# Designing a nanobody against a clostridial restriction endonuclease

A histidine flanked by two glutamates marks the site on this target, a restriction endonuclease from Clostridia, or possibly one domain of it. The histidine sits in a loop beside a helix, and the binder, a 118-residue nanobody, lies across both. Every structure and binding effect described here comes from calculation rather than experiment.

Target sequence: MEEIRRVERAICALRTGPGQTEMQLHAQVARALAEAGLEAEHEANLGGGRRIDFLCGGVGVEVKRGKPVRGALLRQLARYAQSDAIRGIVLVVERSAHLPATVGGKPVRVVSLNRQWGISLP

Starting nanobody: QVQLQESGGGLVQAGGSLRLSCAGSGRTSSIFTMAWFRQAPGKEREFVSSIVWSSGTTVYRDSVKGRFTIARDNAANAVYLQMNSLKPEDTAVYYCAALLSREPGYYWGQGTQVTVSS

Backbone model:
Amino acid sequence: MEEIRRVERAICALRTGPGQTEMQLHAQVARALAEAGLEAEHEANLGGGRRIDFLCGGVGVEVKRGKPVRGALLRQLARYAQSDAIRGIVLVVERSAHLPATVGGKPVRVVSLNRQWGISLP
Amino acid sequence: QVQLQESGGGLVQAGGSLRLSCAGSGRTSSIFTMAWFRQAPGKEREFVSSIVWSSGTTVYRDSVKGRFTIARDNAANAVYLQMNSLKPEDTAVYYCAALLSREPGYYWGQGTQVTVSS
């Protein structure tokens, strides 16, 4: 899906260091989307009490610091995938995350920030 | 729903300084970040600096770190870019931008020209 790959590529261009606060990570994602010419809504309301960190067209972007618990993460992404506003999800994580290629029948892509730092975080 | 107006651009000699201002009006209560971008003739628009509205957290393009300072005035709904030690490669139209939370889209000003002569 072209729009998901555009968002993934924009975020992959980030060169962040370790030790970023959550606000700094959100500001870096916002910078990346704007530099790619992509319009986004920060803290977008998907209805039903669901809010995703960014919505960029039909692509949801969720930023997770640390190492999320896989089961809880999959449930959260599945709730996002229920929204008609979501056609795909890009997950931005500090550490590796292994997820299925789809959740709720919608594509999921993972951008791992620690692979871009040149040092491993615990 | 948000209007942005830049000012403070002009012609300056290399090594000089300028201070850009961006005034926001309209529904500004949802601003997440205010940012400066620039575009030189024949080049892609590029990020210069941003500030998180609620916290004051800043981000800078590497080539301007130490020379440019972004600052906010929440009461005036304004953001400023102090540009010191200007170089000819800083010549561009500078755009103010706002990203809102819980509302779609970015808002852009019309731009202000900065020209740095050698």

Residues are numbered sequentially along each chain, without an antibody numbering scheme. At the start, the nanobody's CDR3 follows the target loop from Glu39 through His42 to Glu43, making backbone hydrogen bonds along the way. CDR2 and the framework cover the target helix from Gln24 to Glu35, and CDR1 lies between them. Each trial edits the working design, the best so far, and is compared with it.

## CDR3 beside the target's His42

Trial 1 changes the binder's Ser101 to Ile. The serine hydrogen-bonds to the target's His42. The edit is predicted to diminish binding greatly, and no reliable complex emerges. Isoleucine cannot make that hydrogen bond, and its branched side chain probably crowds the loop.

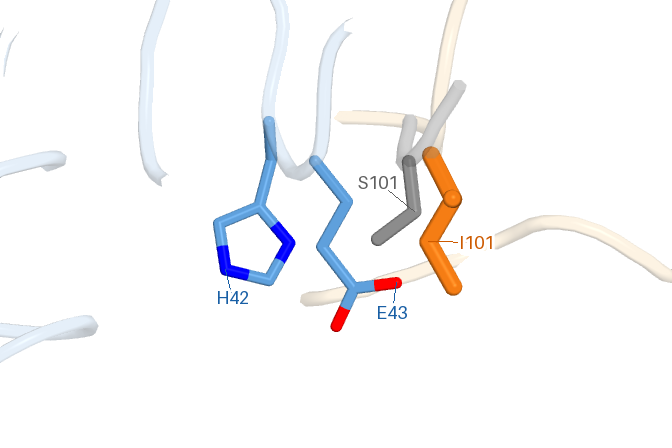
Ser101 to Ile beside His42 and Glu43, with the old side chain gray, the new one orange and the target's residues blue. In every panel, a dashed line is a polar contact in that particular model; the text counts only contacts that most of the models share.

Trial 2 takes the same His42 partner, Ser101, to Arg. This variant is a far poorer predicted binder, with no dependable placement. Arginine can donate hydrogen bonds and the target's Glu43 is nearby, so polarity alone seems insufficient; the side chain may simply be too long.

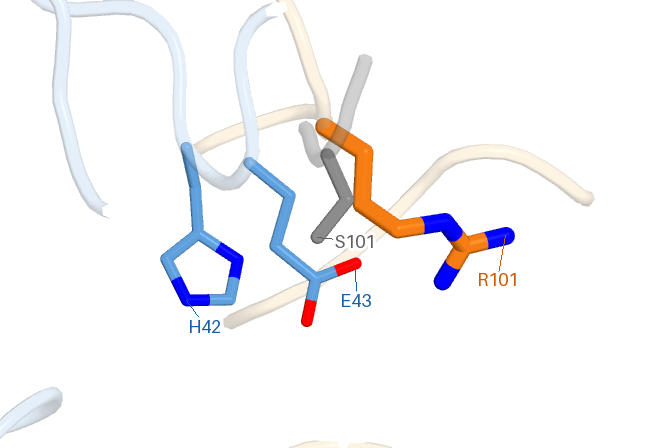
Ser101 to Arg, overlaid on the earlier pose near the target's His42 and Glu43.

## Between the target's helix and loop

Trial 3 changes the binder's Leu99 to Trp, where the leucine only grazes the target's Ala30 and Ala40. The edit is expected to hurt badly, and the binding mode becomes uncertain. Light contact can suggest spare room, but there is apparently too little for a rigid indole.

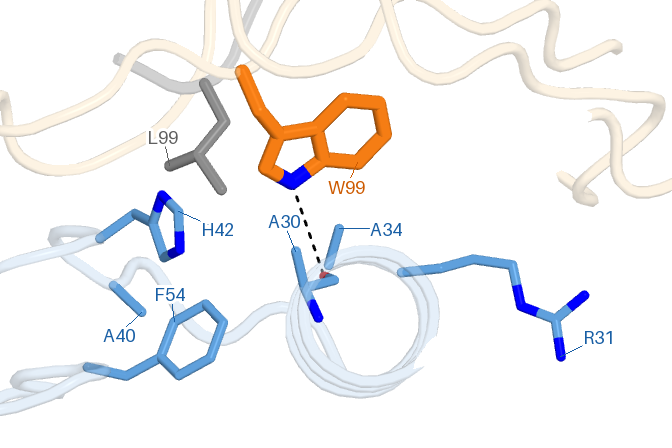
Leu99 to Trp among the target's Ala30, Ala40, His42 and Phe54.

In trial 4, the edit is Val52 to Met in CDR2. The valine brushes the target's Met23 and Ala27 on the helix. The nanobody is predicted to bind much more weakly and finds no convincing position. Such faint contacts do not explain the loss, though a compact side chain may be needed to let CDR2 sit close.

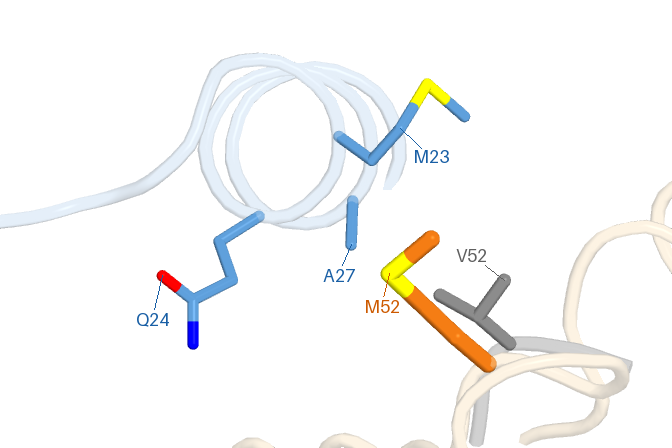
Val52 to Met facing the target's Met23, Gln24 and Ala27.

Trial 5 changes Leu99 to Ser, again at the light contact with the target's Ala30 and Ala40. It is predicted to bind far worse, without a trustworthy pose. Since both shrinking and greatly enlarging the side chain are costly, this position probably needs hydrophobic bulk of about leucine's size.

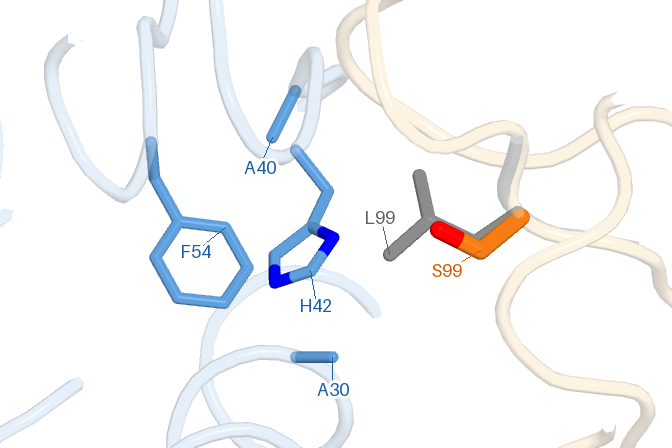
Leu99 to Ser, overlaid on the earlier pose near the target's Ala30, Ala40, His42 and Phe54.

## The CDR3 flanks and neighboring CDR1

Trial 6 combines Pro104 to Leu with Tyr106 to Lys. The proline rests on the target's Glu41. The tyrosine lies against the target's Ala34 and Glu39, hydrogen-bonding to the Ala30 backbone and, through its own backbone, to Glu39. The pair is expected to hurt severely, leaving the complex unresolved. Losing proline's stiffness or tyrosine's flat ring could each be responsible.

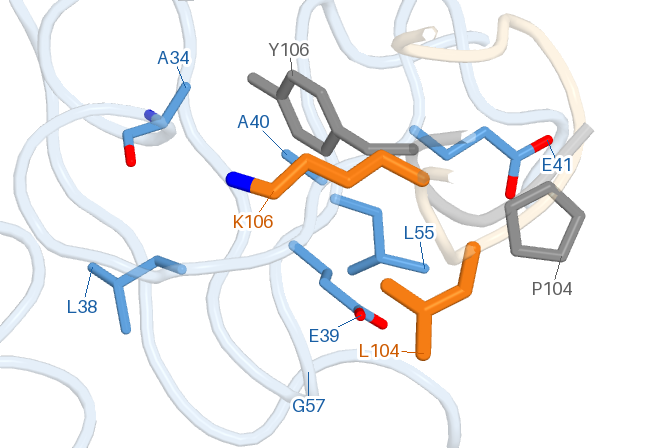
Pro104 to Leu and Tyr106 to Lys near the target's Ala34, Glu39, Ala40 and Glu41.

Trial 7 pairs Leu100 to Ser with Tyr106 to Arg. The leucine skims the target's His42, while the tyrosine spans helix and loop. The result is a much poorer predicted binder with no settled pose. A positive charge near the target's Glu39 apparently does not make up for what these two edits remove.

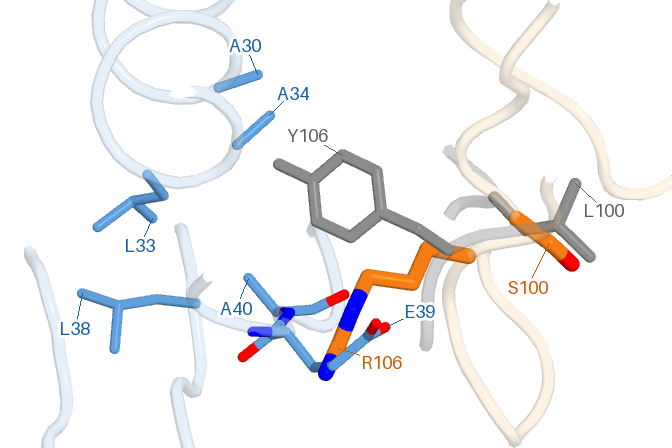
Leu100 to Ser and Tyr106 to Arg, overlaid on the earlier pose near the target's Ala30, Ala34 and Glu39.

Trial 8 makes Phe32 to His in CDR1 and Arg102 to Gly in CDR3. The phenylalanine leans on the target's His26 and His42. The arginine pairs its backbone with His42 and forms a salt bridge with Glu43, though it also lies near the target's like-charged Arg51. The variant is predicted to bind worse, and its placement is unreliable. Glycine gives up the salt bridge and histidine makes the ring more polar; either may matter.

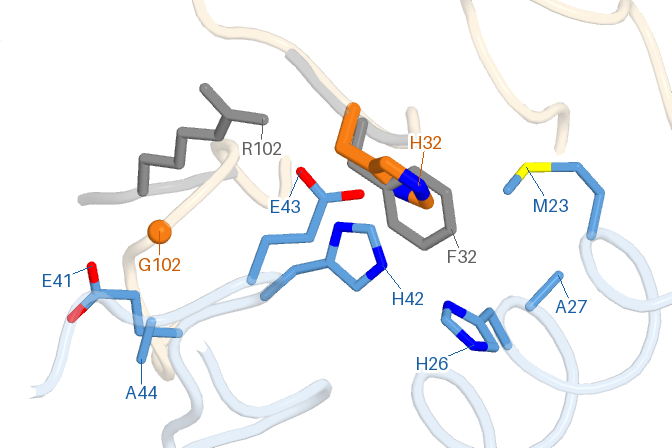
Phe32 to His and Arg102 to Gly, overlaid on the earlier pose near the target's His26, His42 and Glu43.

Trial 9 joins Leu99 to Lys with Tyr106 to Val. Both original residues reach the target's Ala30, with the leucine also near Ala40 and the tyrosine on Ala34 and Glu39. The edits are predicted to diminish binding sharply, and no credible complex forms. Lysine may bury a charge among nonpolar residues, while valine probably covers too little of the helix.

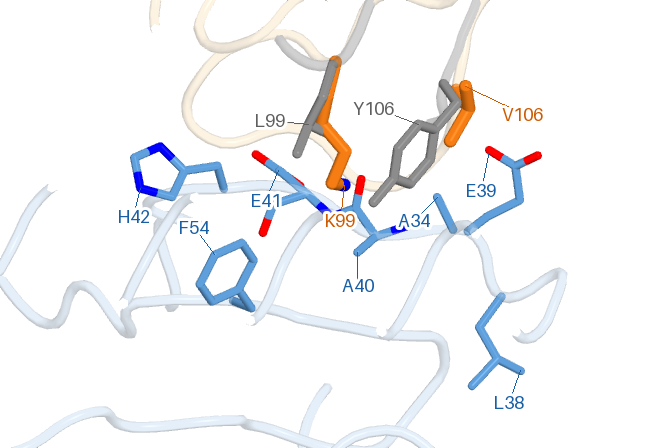
Leu99 to Lys and Tyr106 to Val, overlaid on the earlier pose near the target's Ala34, Ala40, His42 and Phe54.

Trial 10 changes Leu100 to Ile, at a position with only a glancing touch on the target's His42. Predicted binding is essentially unchanged, so the working design keeps leucine. Ile100 makes no persistent contact, while the binder's Leu99 now meets His42. Position 100 seems peripheral enough to tolerate a conservative swap.

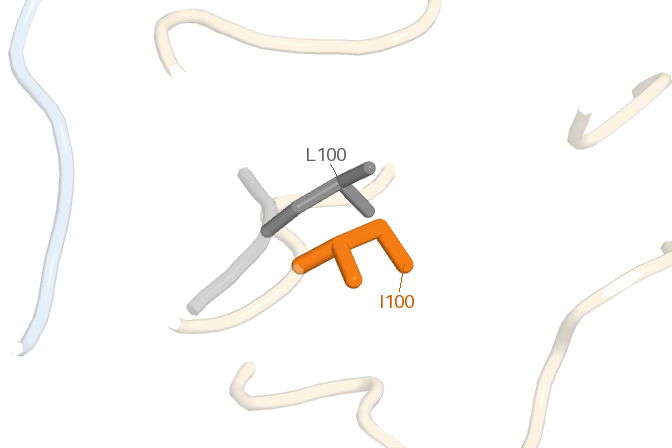
Leu100 to Ile, with no target residue close enough to be drawn.

Trial 11 changes Phe32 to Tyr, adding a hydroxyl to the ring that rests on the target's His26 and His42. This is predicted to bind far more weakly, with no reliable docking. The ring probably occupies a snug, sheltered space that suits neither extra length nor a polar group.

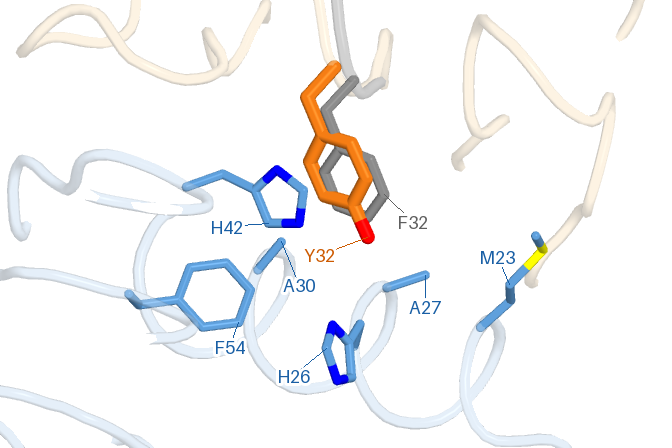
Phe32 to Tyr among the target's His26, Ala27, His42 and Phe54.

## Across the helix face and the His42 loop

Trial 12 combines Thr57 to Ala in CDR2 with Ser101 to Asn. The threonine touches the target's Gln24, and the serine hydrogen-bonds to His42. The pair is predicted to boost binding, and both edits enter the working design. Ala57 still touches Gln24, and Asn101 keeps the hydrogen bond. Asparagine is short and polar, which plausibly suits this spot where isoleucine and arginine do not. Still, the contacts do not explain the gain or show which edit supplies it.

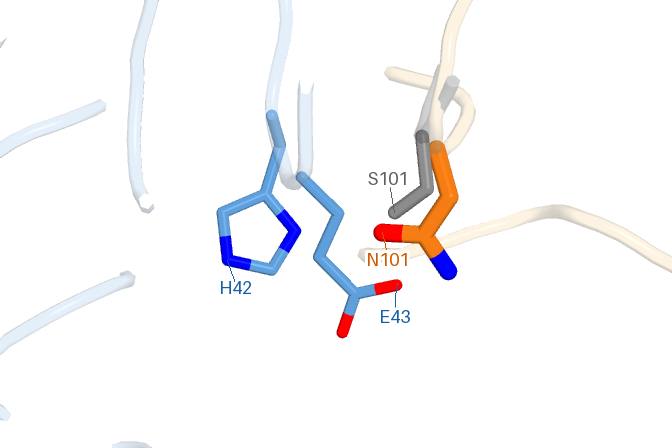
Ser101 to Asn beside the target's His42 and Glu43.

Trial 13 makes Phe32 to Tyr with Arg102 to Leu. In the working design, the phenylalanine touches the target's His26, Ala27 and His42, and the arginine holds His42 and Glu43. The variant is a far poorer predicted binder and adopts a different pose. Tyr32 now lies against the target's Arg31 and Glu35, hydrogen-bonding to the latter, while Leu102 just brushes Ala27 and Arg31. The new hydrogen bond seems a poor trade for the grip on the loop.

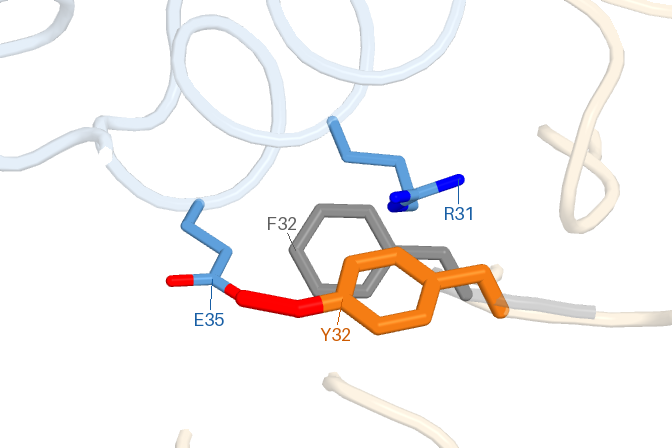
Phe32 to Tyr near the target's Arg31 and Glu35, with the old binder laid onto the new pose.

Trial 14 pairs Ser55 to Asp's smaller, nonpolar alternative, Ala, with Tyr106 to Asp; that is, Ser55 to Ala and Tyr106 to Asp. The serine grazes the target's Met23, and the tyrosine's contact in this working design is with Ala34. The edits are expected to hurt greatly, and the pose is uncertain. Aspartate puts a negative charge beside a nonpolar patch and the target's Glu39, a likely problem, though Ala55 may contribute.

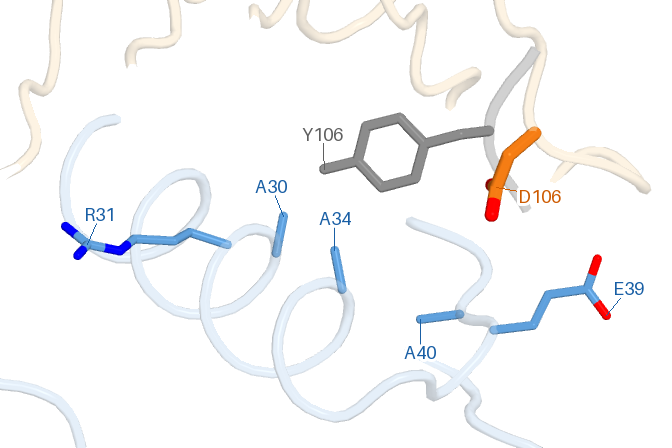
Tyr106 to Asp, overlaid on the earlier pose near the target's Ala30, Ala34 and Glu39.

Trial 15 changes Tyr106 to Leu alone, at that same contact with the target's Ala34. It is predicted to bind much worse and has no dependable pose. Here the loss belongs to position 106. Hydrophobicity is apparently not enough, and the ring's shape or its hydroxyl may be what counts.

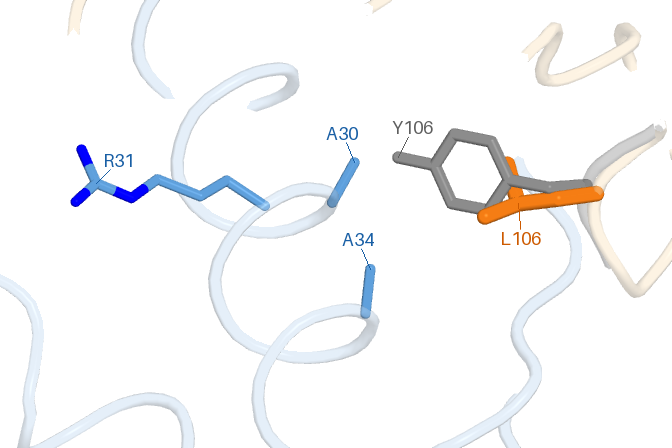
Tyr106 to Leu, overlaid on the earlier pose near the target's Ala30, Arg31 and Ala34.

Trial 16 combines Asn101 to His with Tyr106 to Ile, replacing the partners of the target's His42 and Ala34, respectively. The nanobody is predicted to bind far more weakly, again without a clear placement. Losing the tyrosine could account for this by itself, so the trial says little about histidine at 101.

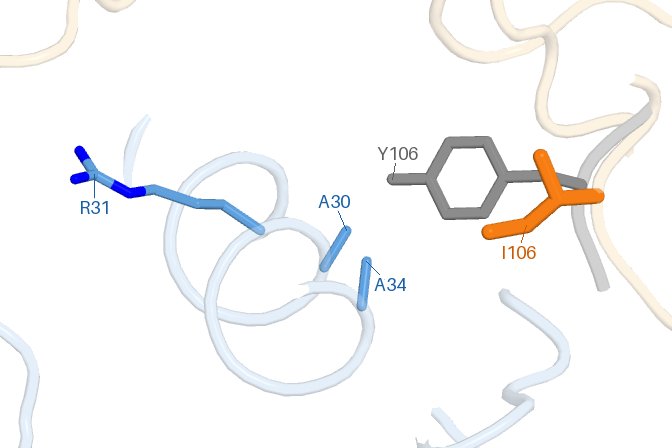
Tyr106 to Ile, overlaid on the earlier pose near the target's Ala30, Arg31 and Ala34.

Trial 17 makes Phe32 to Pro and Val59 to Gln. The phenylalanine contacts the target's His26, Ala27 and His42, and the valine sits on Ala27 and Gln28. The pair is predicted to diminish binding severely, and no convincing complex appears. Proline removes the aromatic ring and may distort CDR1, while glutamine is longer and more polar than valine. Their effects cannot be separated.

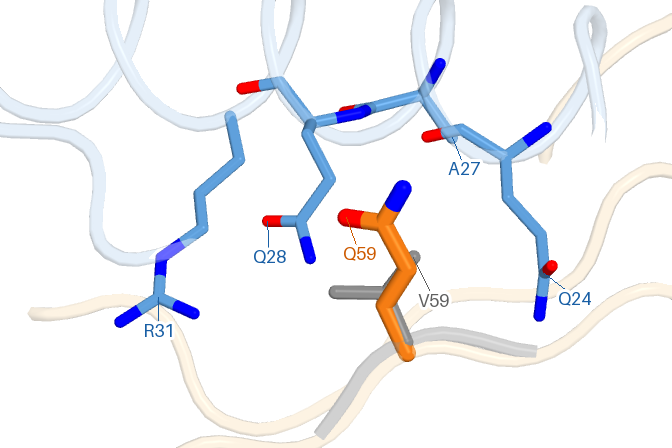
Val59 to Gln, overlaid on the earlier pose near the target's Gln24, Ala27, Gln28 and Arg31.

## Around the target's Ala30 and Phe54

Trial 18 changes Thr33 to Ile in CDR1, where the threonine lightly touches the target's Ala27. This edit is expected to help and is carried forward. Ile33 itself only brushes Ala30, but the binder's Phe32 gains contact with the target's Phe54. Isoleucine keeps threonine's branching without the hydroxyl, which probably suits this alanine-rich face and may settle the neighboring ring more deeply.

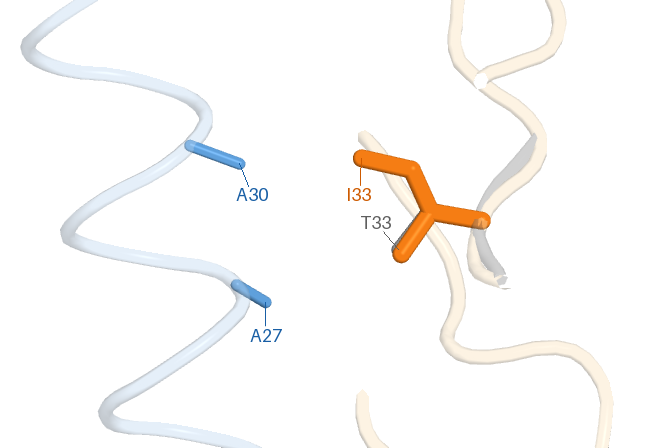
Thr33 to Ile facing the target's Ala27 and Ala30.

Trial 19 combines Ser55 to Asp with Leu99 to Met. The serine skims the target's Met23, and the leucine skims Ala30 and Ala40. The variant is predicted to bind more tightly, and both edits are kept. Asp55 remains at the margin by Met23, whereas Met99 nestles against the target's Ala40, Glu41, His42 and Phe54. The binder's Asn101 also gains contact with Glu43, which Arg102 no longer lies against, although their salt bridge survives. Flexible, unbranched methionine plausibly fills a space that tryptophan, serine and lysine do not suit, but Asp55 may share in the gain.

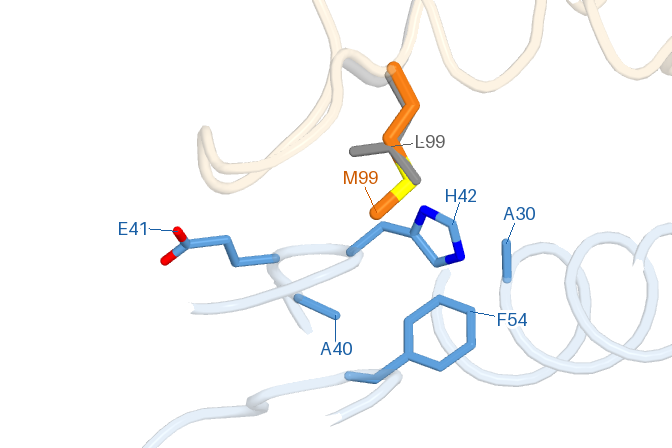
Leu99 to Met among the target's Ala40, Glu41, His42 and Phe54.

## What the target wants from a binder

The best design is that of trial 19, carrying Thr33 to Ile, Ser55 to Asp, Thr57 to Ala, Leu99 to Met and Ser101 to Asn. It is a far better predicted binder than the start, and its interface is modelled with confidence.

Final nanobody: QVQLQESGGGLVQAGGSLRLSCAGSGRTSSIFIMAWFRQAPGKEREFVSSIVWSDGATVYRDSVKGRFTIARDNAANAVYLQMNSLKPEDTAVYYCAAMLNREPGYYWGQGTQVTVSS

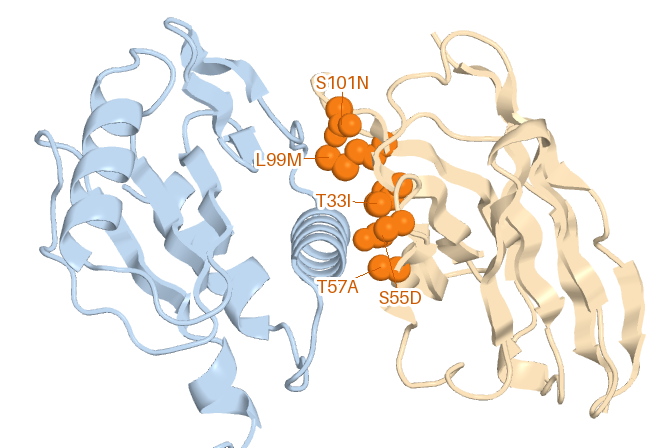
The whole final complex, with the target pale blue, the binder pale orange and side chains that differ from the start as orange spheres.

The predictions favor a binder that closely surrounds the target's His42. On the nanobody, that means phenylalanine at 32, a flexible hydrophobic residue such as methionine at 99, and a short hydrogen-bonding side chain at 101. The binder's Arg102 and Gly105 pair their backbones with the target's His42 and Ala40, Arg102 adds the salt bridge to Glu43, and Pro104 rests on Glu39 and Glu41.

Along the target helix, the predictions favor Tyr106 over Ala34, isoleucine at 33, and compact side chains such as the binder's Val52, Ala57 and Val59. The binder's Phe37 and Phe47, and backbone hydrogen bonds from Thr58 and Tyr60 to the target's Gln24 and Arg31, complete this face, though those positions are untested.

The predictions argue against a hydroxyl on the ring at 32, a longer side chain at 52, a very large or small one at 99, isoleucine or arginine at 101, and every replacement tried for Tyr106. Despite the acidic loop, no variant that adds a positive charge is predicted to help. The modelled site favors close, mostly nonpolar fit around a preserved set of hydrogen bonds.